# Editing a nanobody against a CdiA-CT RNase A domain

The target is a bacterial CdiA-CT RNase A domain-containing protein from Clostridium, or possibly one domain of it.

Target sequence: MDEELLQRLASNSKITATSIFTDDIMADFVVNSALKDSGNVTKINNWLSNGEKGNLPISYTGDKIIGRGVQQGSNVVENFKNAKIILKNNGKGGFNILTSYPAK

Starting nanobody, numbered sequentially along the chain: QVQLVESGGGSVQAGGSLRLSCAASGNTFSIKLMGWFRQAPGKEREGVAALNTDDGTTYYADSVKGRFTVSLDNAKNTVYLQMNSLKPEDTALYYCAATNDDDDLNPFNPLLYSYWGQGTQVTVSA

Structure prediction before any mutation:
């Protein structure tokens, strides 16, 4: 995990940070939990009903480590308990998950 | 529901200055991060400067540090980009962007931003 994060930063000088979930099971859990969160559900419903075409970021807040990340120019990998999920409006009254990643 | 309108673009000789403005209107109460991006022909869109509207924290790309200043006028819901010591490589279409979320780790991730302006052209001649 930490080696992969450092390789991602080393291989791409244009990114300022990178993060990864501990595994795919954790990633699925985080995304599904975020989509069920009542505050996020309200944001999603408003976004869809208003016909907004831009992406919608929603948050997952947790109490245990779900991933790790590192900033450009640092060798210090940090633990993260939170995540961001970016939604894209599909134009048909729903959305797709564009990306998700652990975040501070 | 948020609209962003940029202004202040134009042509200037190298070493000159321009000030870009981005007026936000609509449901602006929940905006937490406002930023400036730019895209030159044949290049990827890149972050230039951003401002956290809650605590005033500013972020700058290394290529513009010391030359550009981002600021916010809360009374007018307007963010500014003061561009000094302009270089030909600053030539680009400049976009204002805003989001209801923040990301201290990646303030220049364009996927984070929900609202975008139409862009204003900045051209810097040698």
């Amino acid at each position: 995990m930490d080696e992969e994060l450092l390789q991602r930063l080393a291989s791409n000088s244009k990114i300022t940070a990178t993060s990864i979930f501990t595994d795919d099971i954790m990633a699925d859990f985080v995304v599904n939990s975020a989509l069920k969160d009542s505050g996020n559900v309200t944001k999603i419903n408003n976004w869809l009903s208003n016909g907004e075409k831009g992406n919608l970021p929603i948050s997952y807040t947790g109490d245990k480590i779900i991933g790790r990340g590192v900033q450009q120019g640092s060798n210090v990998v940090e633990n993260f308990k939170n995540a961001k999920i970016i939604l894209k409006n599909n134009g048909k009254g729903g959305f797709n998950i564009l990306t998700s990643y652990p975040a501070k | 529901q948020v609209q962003l309108v940029e202004s202040g673009g134009g042509s200037v000789q190298a070493g000159g200055s321009l000030r870009l403005s981005c007026a936000a209107s609509g449901n602006t109460f929940s905006i937490k991060l406002m930023g400036w991006f730019r895209q030159a022909p044949g290049k990827e869109r890149e972050g230039v400067a951003a401002l956290n509207t809650d605590d005033g924290t500013t972020y700058y790309a290394d290529s513009v540090k010391g030359r550009f200043t981002v600021s916010l006028d809360n009374a007018k819901n307007t963010v500014y980009l003061q561009m000094n010591s302009l270089k030909p490589e600053d030539t680009a279409l400049y976009y204002c962007a805003a989001t209801n979320d923040d990301d201290d780790l990646n303030p220049f991730n364009p996927l984070l931003y929900s609202y975008w302006g139409q862009g204003t052209q900045v051209t810097v001649s040698a």

Every structure and every verdict on binding here comes from computation rather than measurement.

## The later part of CDR3

Problem: Is the nanobody's L111R mutant predicted to be a stronger or a weaker binder than the incumbent, the best design so far?

Solution: A weaker one. The edit replaces a hydrophobic leucine in the CDR3 loop with a long, positive arginine. Neither design can be placed reliably on the target, so contacts cannot explain the drop. The starting nanobody remains the incumbent.

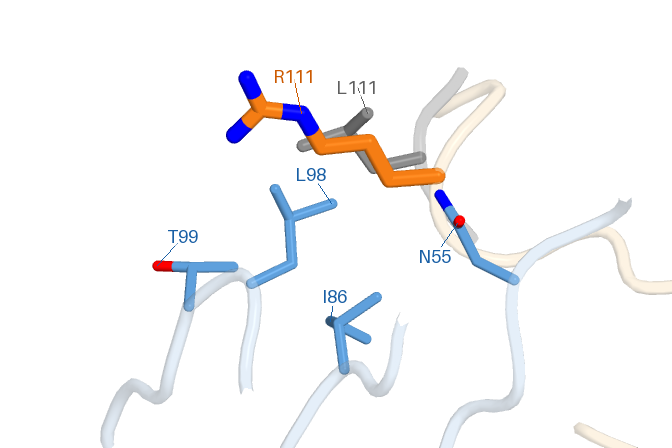
Close-up of L111R with target N55, I86, L98 and T99, showing the old side chain in gray, the new one in orange and the target's residues in blue. Each close-up shows one of several predicted models, with close polar atoms joined by dashes; the text counts only contacts that most of the models share.

Problem: Would the nanobody be expected to bind better or worse after Y115F?

Solution: Worse. Phenylalanine keeps the aromatic ring at the end of CDR3 but lacks the hydroxyl. That group may matter, though no trustworthy complex shows how. Y115 stays.

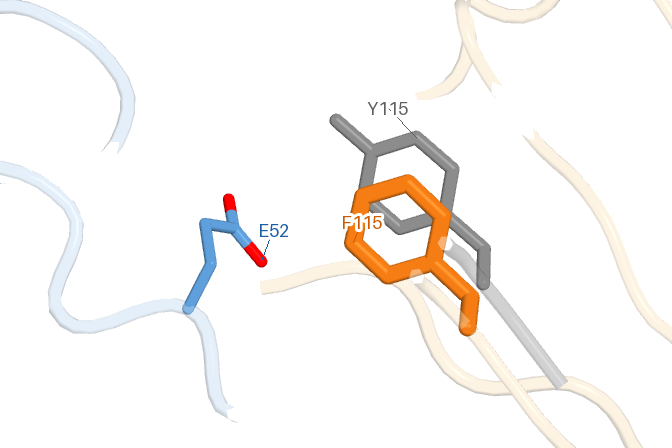
Y115F shown with target E52.

Problem: Tighter or looser predicted binding after L111M?

Solution: Looser. Methionine is hydrophobic like leucine, but unbranched and more flexible. The binder's placement is still uncertain, and the edit is dropped.

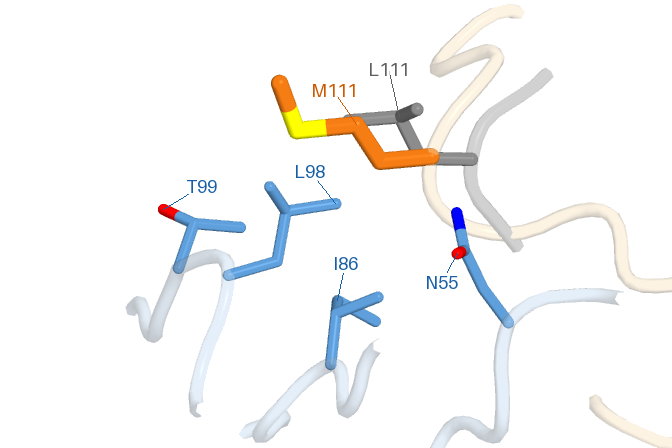
L111M shown with target N55, I86, L98 and T99.

Problem: What consequence does Y115D have for modelled binding?

Solution: Binding becomes weaker. A short acid replaces the whole ring, again without a dependable picture of the contacts. Tyrosine outperforms both alternatives and is retained.

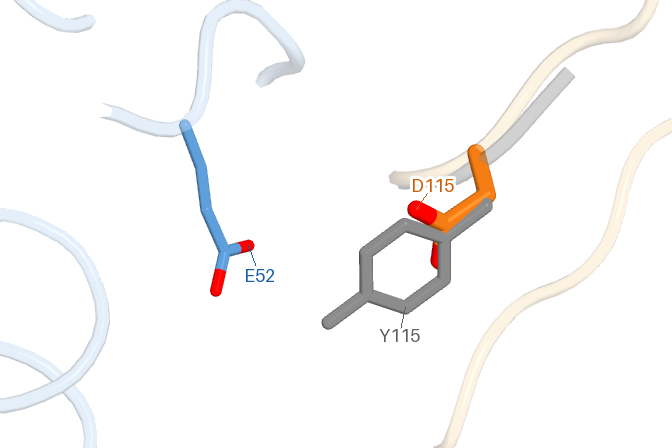
Y115D shown with target E52.

Problem: What does D103Y do to the predicted interaction?

Solution: It loosens it. This CDR3 edit removes a negative charge and adds a bulky ring. With the complex unresolved, either change could be responsible. The binder keeps D103.

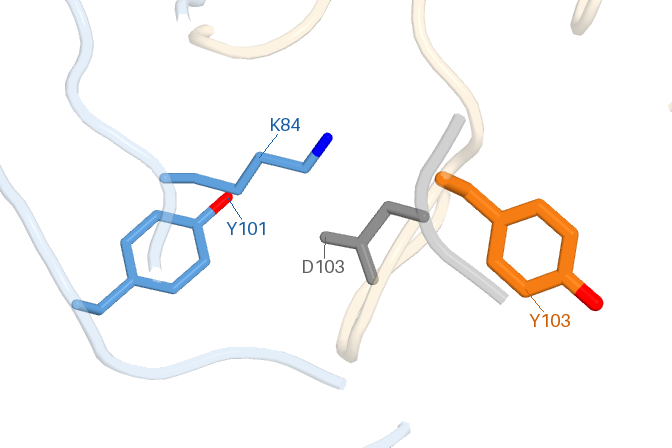
D103Y shown with target K84 and Y101.

Problem: Is the L111E mutant computed to be stronger or weaker than the incumbent?

Solution: Weaker, so it is set aside. A negative side chain fails to improve on leucine, just as the positive one does. There are still no reliable contacts to interpret.

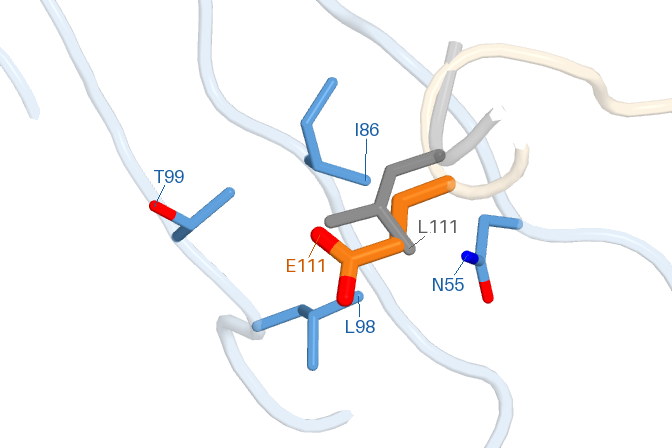
L111E shown with target N55, I86, L98 and T99.

Problem: Should the nanobody bind better or worse after S114K?

Solution: Worse, by prediction. Exchanging this small CDR3 serine for a long, positive lysine leaves the binding arrangement undefined and the cause unknown. The starting design stands.

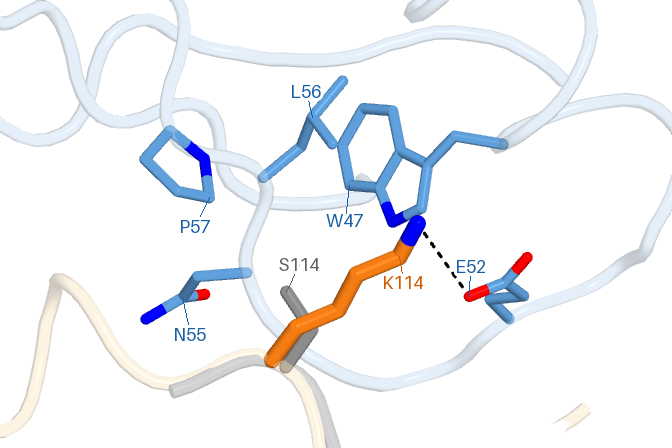
S114K shown with target W47, E52, N55, L56 and P57.

Problem: Tighter or looser modelled binding after L111N?

Solution: Tighter, and this mutant becomes the incumbent. The nanobody now has a credible position on the target, where N111 makes a backbone hydrogen bond to target N55 and rests against target L98.

Asparagine is polar, uncharged and shorter than arginine, methionine or glutamate. It also tolerates unusual backbone angles, so it may help the loop take a suitable shape, although the contacts alone do not establish this.

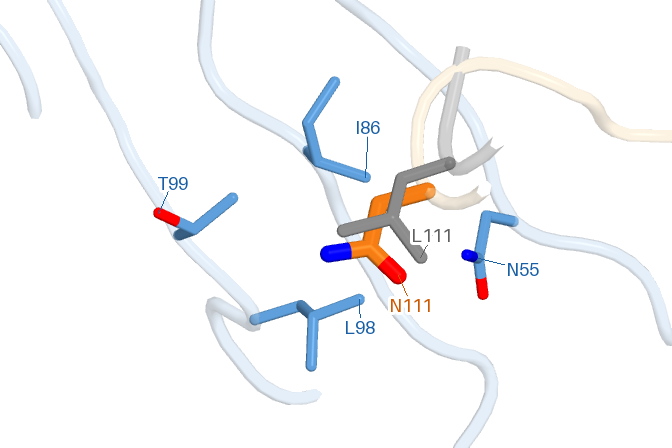
L111N shown with target N55, I86, L98 and T99.

## The middle of CDR3 and the target's K84 strand

Problem: What is the predicted consequence of L105S for binding?

Solution: Binding becomes much weaker. In the incumbent, L105 lies against target A17, Q71, F80 and K104 and makes a backbone hydrogen bond to target T16. With serine, the complex is no longer predicted with confidence. In this version of the loop, leucine's bulk seems to serve as an anchor, and it is kept.

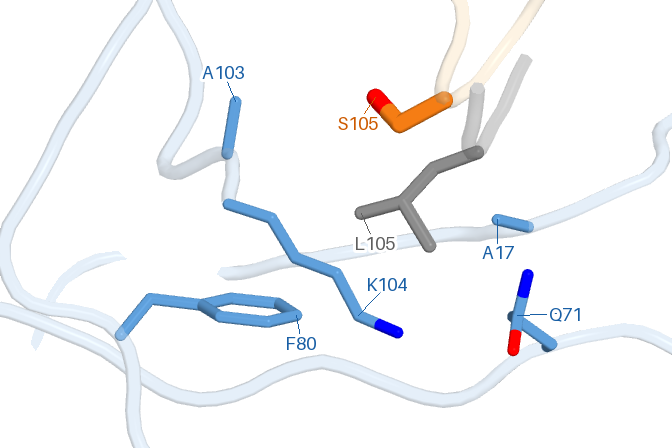
L105S overlaid on the incumbent's pose, with target A17, Q71, F80, A103 and K104.

Problem: What does D102V do to the computed interaction?

Solution: It tightens it, and V102 is carried forward. Both aspartate and valine make a backbone hydrogen bond to target K84, while binder N106 loses a hydrogen bond to target T16, so the contacts do not account for the gain. Valine may favor an extended backbone, or it may help to remove one charge from a run of four aspartates.

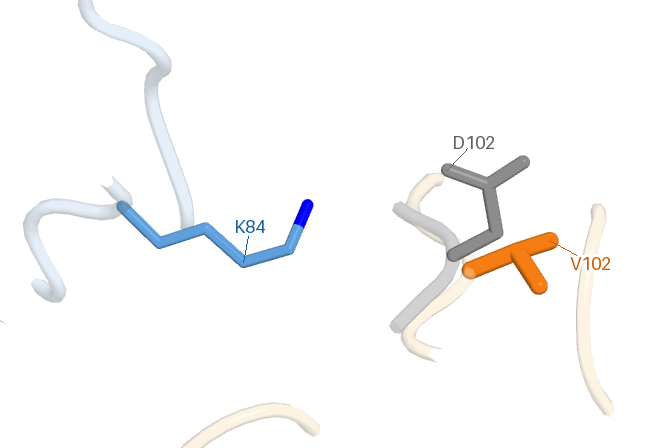
D102V shown with target K84.

Problem: Is the double mutant D101E, N106F predicted to be stronger or weaker than the incumbent?

Solution: Stronger, and both edits are adopted. Binder D101 touches target P57 and forms a salt bridge with target K84. The longer glutamate keeps both and adds a salt bridge to K43, on a target helix, and a hydrogen bond to target S59.

Binder N106 touches target A17 and hydrogen-bonds to its backbone. Phenylalanine gives up that bond but spreads its ring over target A17, T18, S19 and Y101. Meanwhile, binder E46 loses a salt bridge to target K14, and binder L105 loses its bond to target T16 and its packing with target K104. The added charge pairing and buried surface plausibly outweigh these losses, but neither edit can be credited separately.

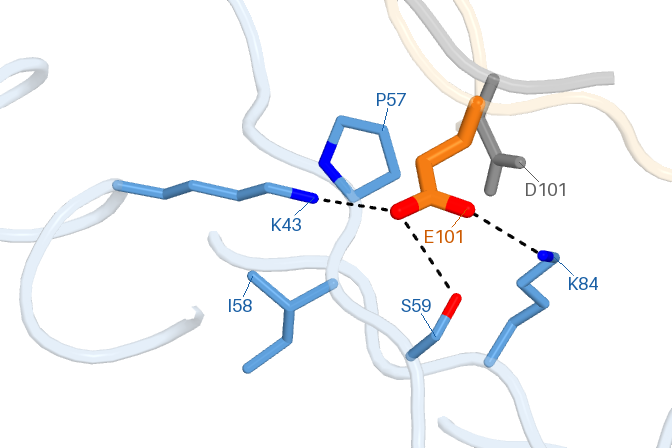
D101E shown with target K43, P57, I58, S59 and K84.

Problem: Would the nanobody be expected to bind better or worse after D103R?

Solution: Far worse. Binder D103 sits against target K84 and hydrogen-bonds to target Y101, whereas the arginine mutant has no dependable placement. A short acid probably suits this spot beside a lysine, where arginine would bring both crowding and repulsion. D103 stays.

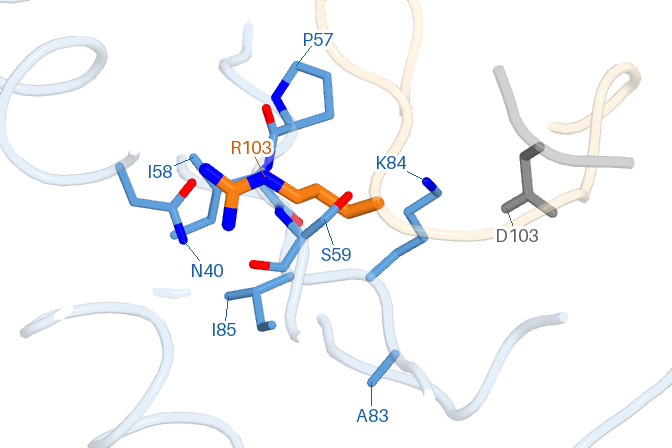
D103R overlaid on the incumbent's pose, with target residues including P57, S59, A83 and K84.

Problem: Tighter or looser predicted binding after E101H?

Solution: Much looser. Histidine still touches target P57 and K84 and gains a hydrogen bond to the P57 backbone. However, glutamate's salt bridges to target K43 and K84 disappear, along with its bond to target S59. A mostly neutral ring apparently cannot stand in for an acid between two lysines, and the incumbent keeps E101.

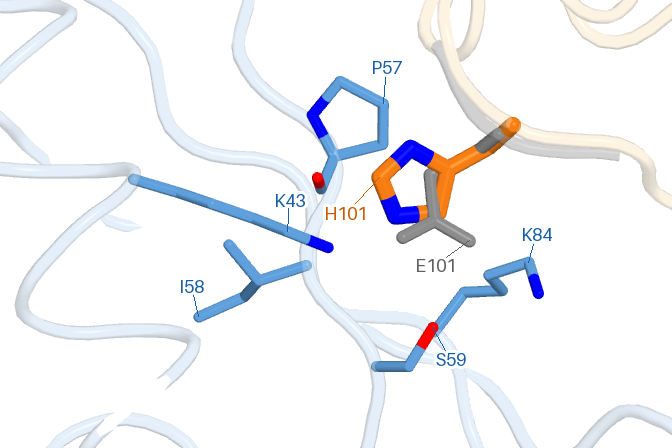
E101H shown with target K43, P57, I58, S59 and K84.

## The target loops around E52 and Q71

Problem: What consequence does S114R have for modelled binding?

Solution: Binding becomes stronger, making this the new incumbent. Serine offers a hydrogen bond to the backbone of target N55. Arginine instead forms a salt bridge with target E52 and lies along target N55 and L56. Elsewhere, binder N100 gains packing with target P57 and a hydrogen bond to its backbone, and binder E101 meets target I58.

The edit seems to seat both ends of CDR3 more closely. Since lysine does not help here in the starting design, positive charge alone may be insufficient.

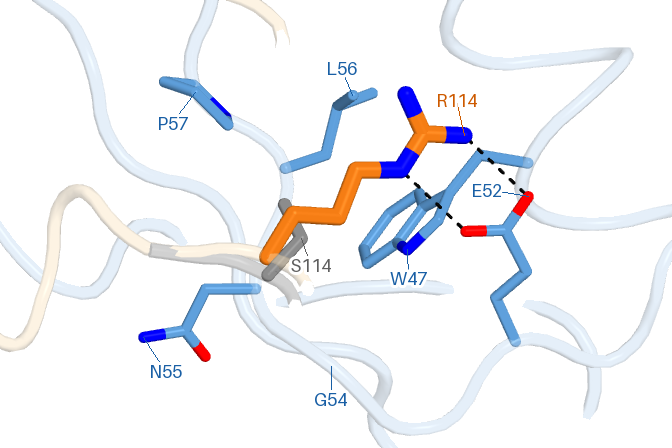
S114R shown with target W47, E52, G54, N55, L56 and P57.

Problem: What does L105S do to the predicted interaction in the present incumbent?

Solution: It tightens it, and S105 is adopted. Leucine's packing with target A17 and F80 is lost. Serine touches target Q71 and A103, hydrogen-bonds to Q71 and to the backbone of target K104, and pairs its own backbone with that of target Q72. Binder F106 also extends its contacts to target V70, Q71 and A103.

The same edit is very damaging in the earlier background, which has asparagine at 106. A plausible reading is that F106 now supplies the hydrophobic anchor and a smaller neighbor lets it settle in, though three other binder positions also differ between the two backgrounds.

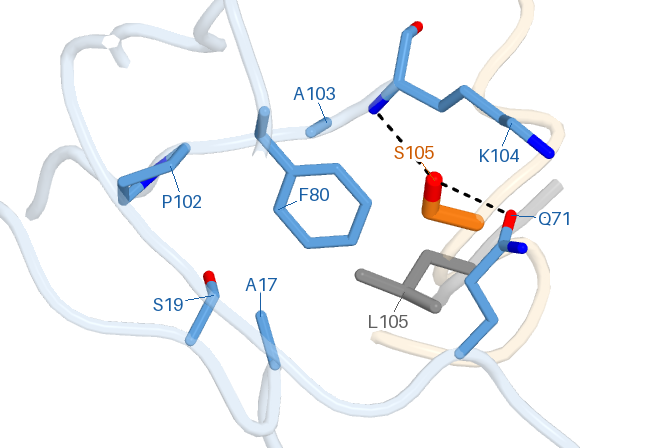
L105S shown with target A17, S19, Q71, F80, P102, A103 and K104.

Problem: Is the R114K mutant computed to be stronger or weaker than the incumbent?

Solution: Weaker, so R114 stays. Lysine preserves the salt bridge with target E52, but packs with target E52 and G54 in place of N55 and L56. Two hydrogen bonds to the target's backbone also go, from binder Q1 to target N50 and from binder N100 to target P57, as does the contact of binder E101 with target I58. Arginine's reach and broad, flat tip therefore appear to contribute something beyond charge.

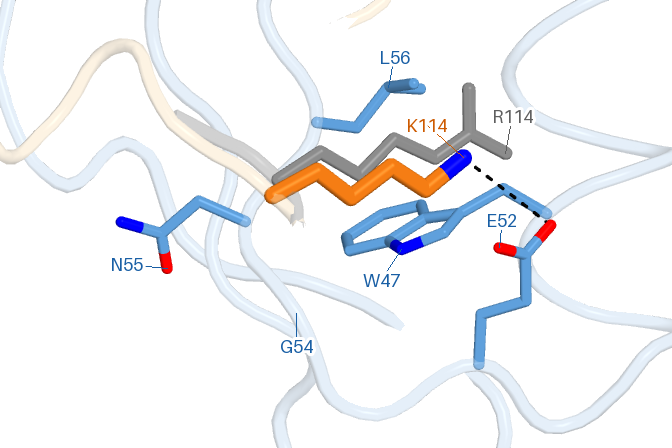
R114K shown with target W47, E52, G54, N55 and L56.

## The early part of CDR3

Problem: Should the nanobody bind better or worse after the reversion V102D?

Solution: Far worse, by prediction, and valine is retained. The backbone hydrogen bond to target K84 survives, but binder N100 loses its packing and hydrogen bond with target P57, and binder F106 loses touch with target V70. Valine beats aspartate in both backgrounds, probably by shaping the loop so that other residues can engage.

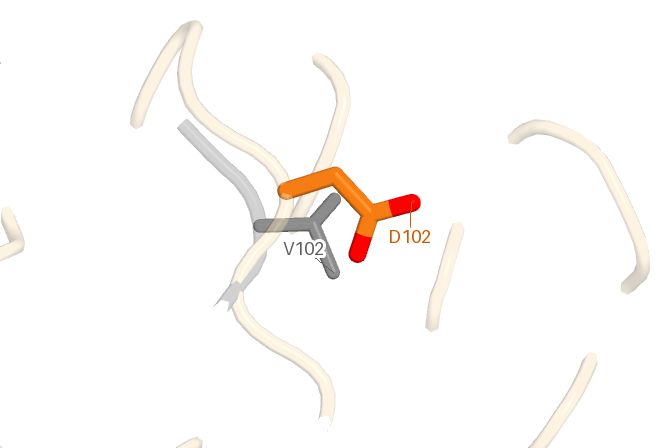
Close-up of V102D, with no target residue near enough to be drawn.

Problem: Tighter or looser modelled binding after D103V?

Solution: Much looser, and the edit is rejected. Aspartate packs with target K84 and hydrogen-bonds to target Y101. Valine's side chain cannot make such a bond, and the mutant cannot be positioned with confidence. Because valine is small, bulk alone is unlikely to explain why replacements fare poorly here. The carboxylate itself seems important.

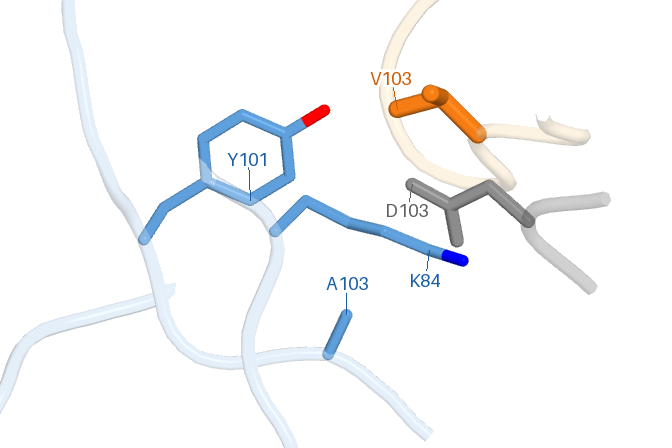
D103V shown with target K84, Y101 and A103.

Problem: What is the predicted consequence of making N100S and R114K together?

Solution: Binding becomes weaker, and neither edit is kept. Binder N100 rests on target P57 and hydrogen-bonds to its backbone, while the shorter serine only grazes target L56 and P57. Lysine at 114 keeps the salt bridge to target E52 and touches target G54 and N55, but misses L56. Binder E101 and Y115 lose their packing with target I58 and E52, respectively.

R114K is unfavorable by itself, so the effect of N100S remains uncertain. At the least, serine does not make up for it.

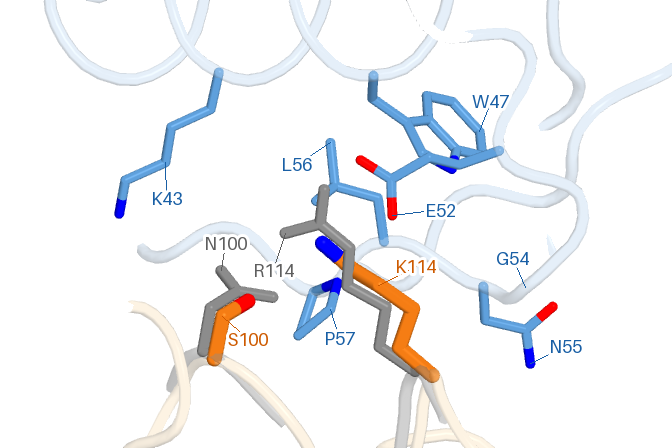
R114K and N100S shown with target K43, W47, E52, G54, N55, L56 and P57.

## The whole interface

The best design carries D101E, D102V, L105S, N106F, L111N and S114R. It is predicted to bind far better than the starting nanobody, with a confidently modelled interface made almost entirely by CDR3.

Final sequence: QVQLVESGGGSVQAGGSLRLSCAASGNTFSIKLMGWFRQAPGKEREGVAALNTDDGTTYYADSVKGRFTVSLDNAKNTVYLQMNSLKPEDTALYYCAATNEVDDSFPFNPNLYRYWGQGTQVTVSA

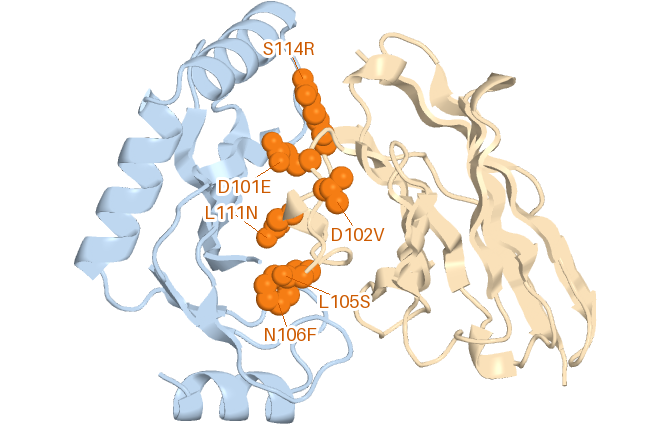
The final complex, with the target in pale blue, the binder in pale orange and the side chains that differ from the start as orange spheres.

Around the target's K43 and K84, the predictions favor acids at binder positions 101 and 103: a glutamate that reaches both lysines, and an aspartate that hydrogen-bonds to target Y101. Between them they favor valine over aspartate at 102, where the bond to the target runs through the backbone.

On the surface formed by target A17 to S19, V70, Q71, F80, Y101 and A103, they favor phenylalanine at binder 106 with a small, hydrogen-bonding serine at 105. That serine helps only in the later background, which includes F106.

Along the target's stretch from E52 to P57, they favor a compact, neutral asparagine at binder 111, arginine at 114 to pair with E52, and tyrosine at 115, which hydrogen-bonds to E52 in the final model. Binder N100 holds target P57, though its individual worth is untested.

The predictions argue against histidine at binder 101, aspartate at 102, tyrosine, arginine or valine at 103, and lysine at 114. With less certainty, since those complexes are poorly defined, they also disfavor arginine, methionine or glutamate at 111 and phenylalanine or aspartate at 115.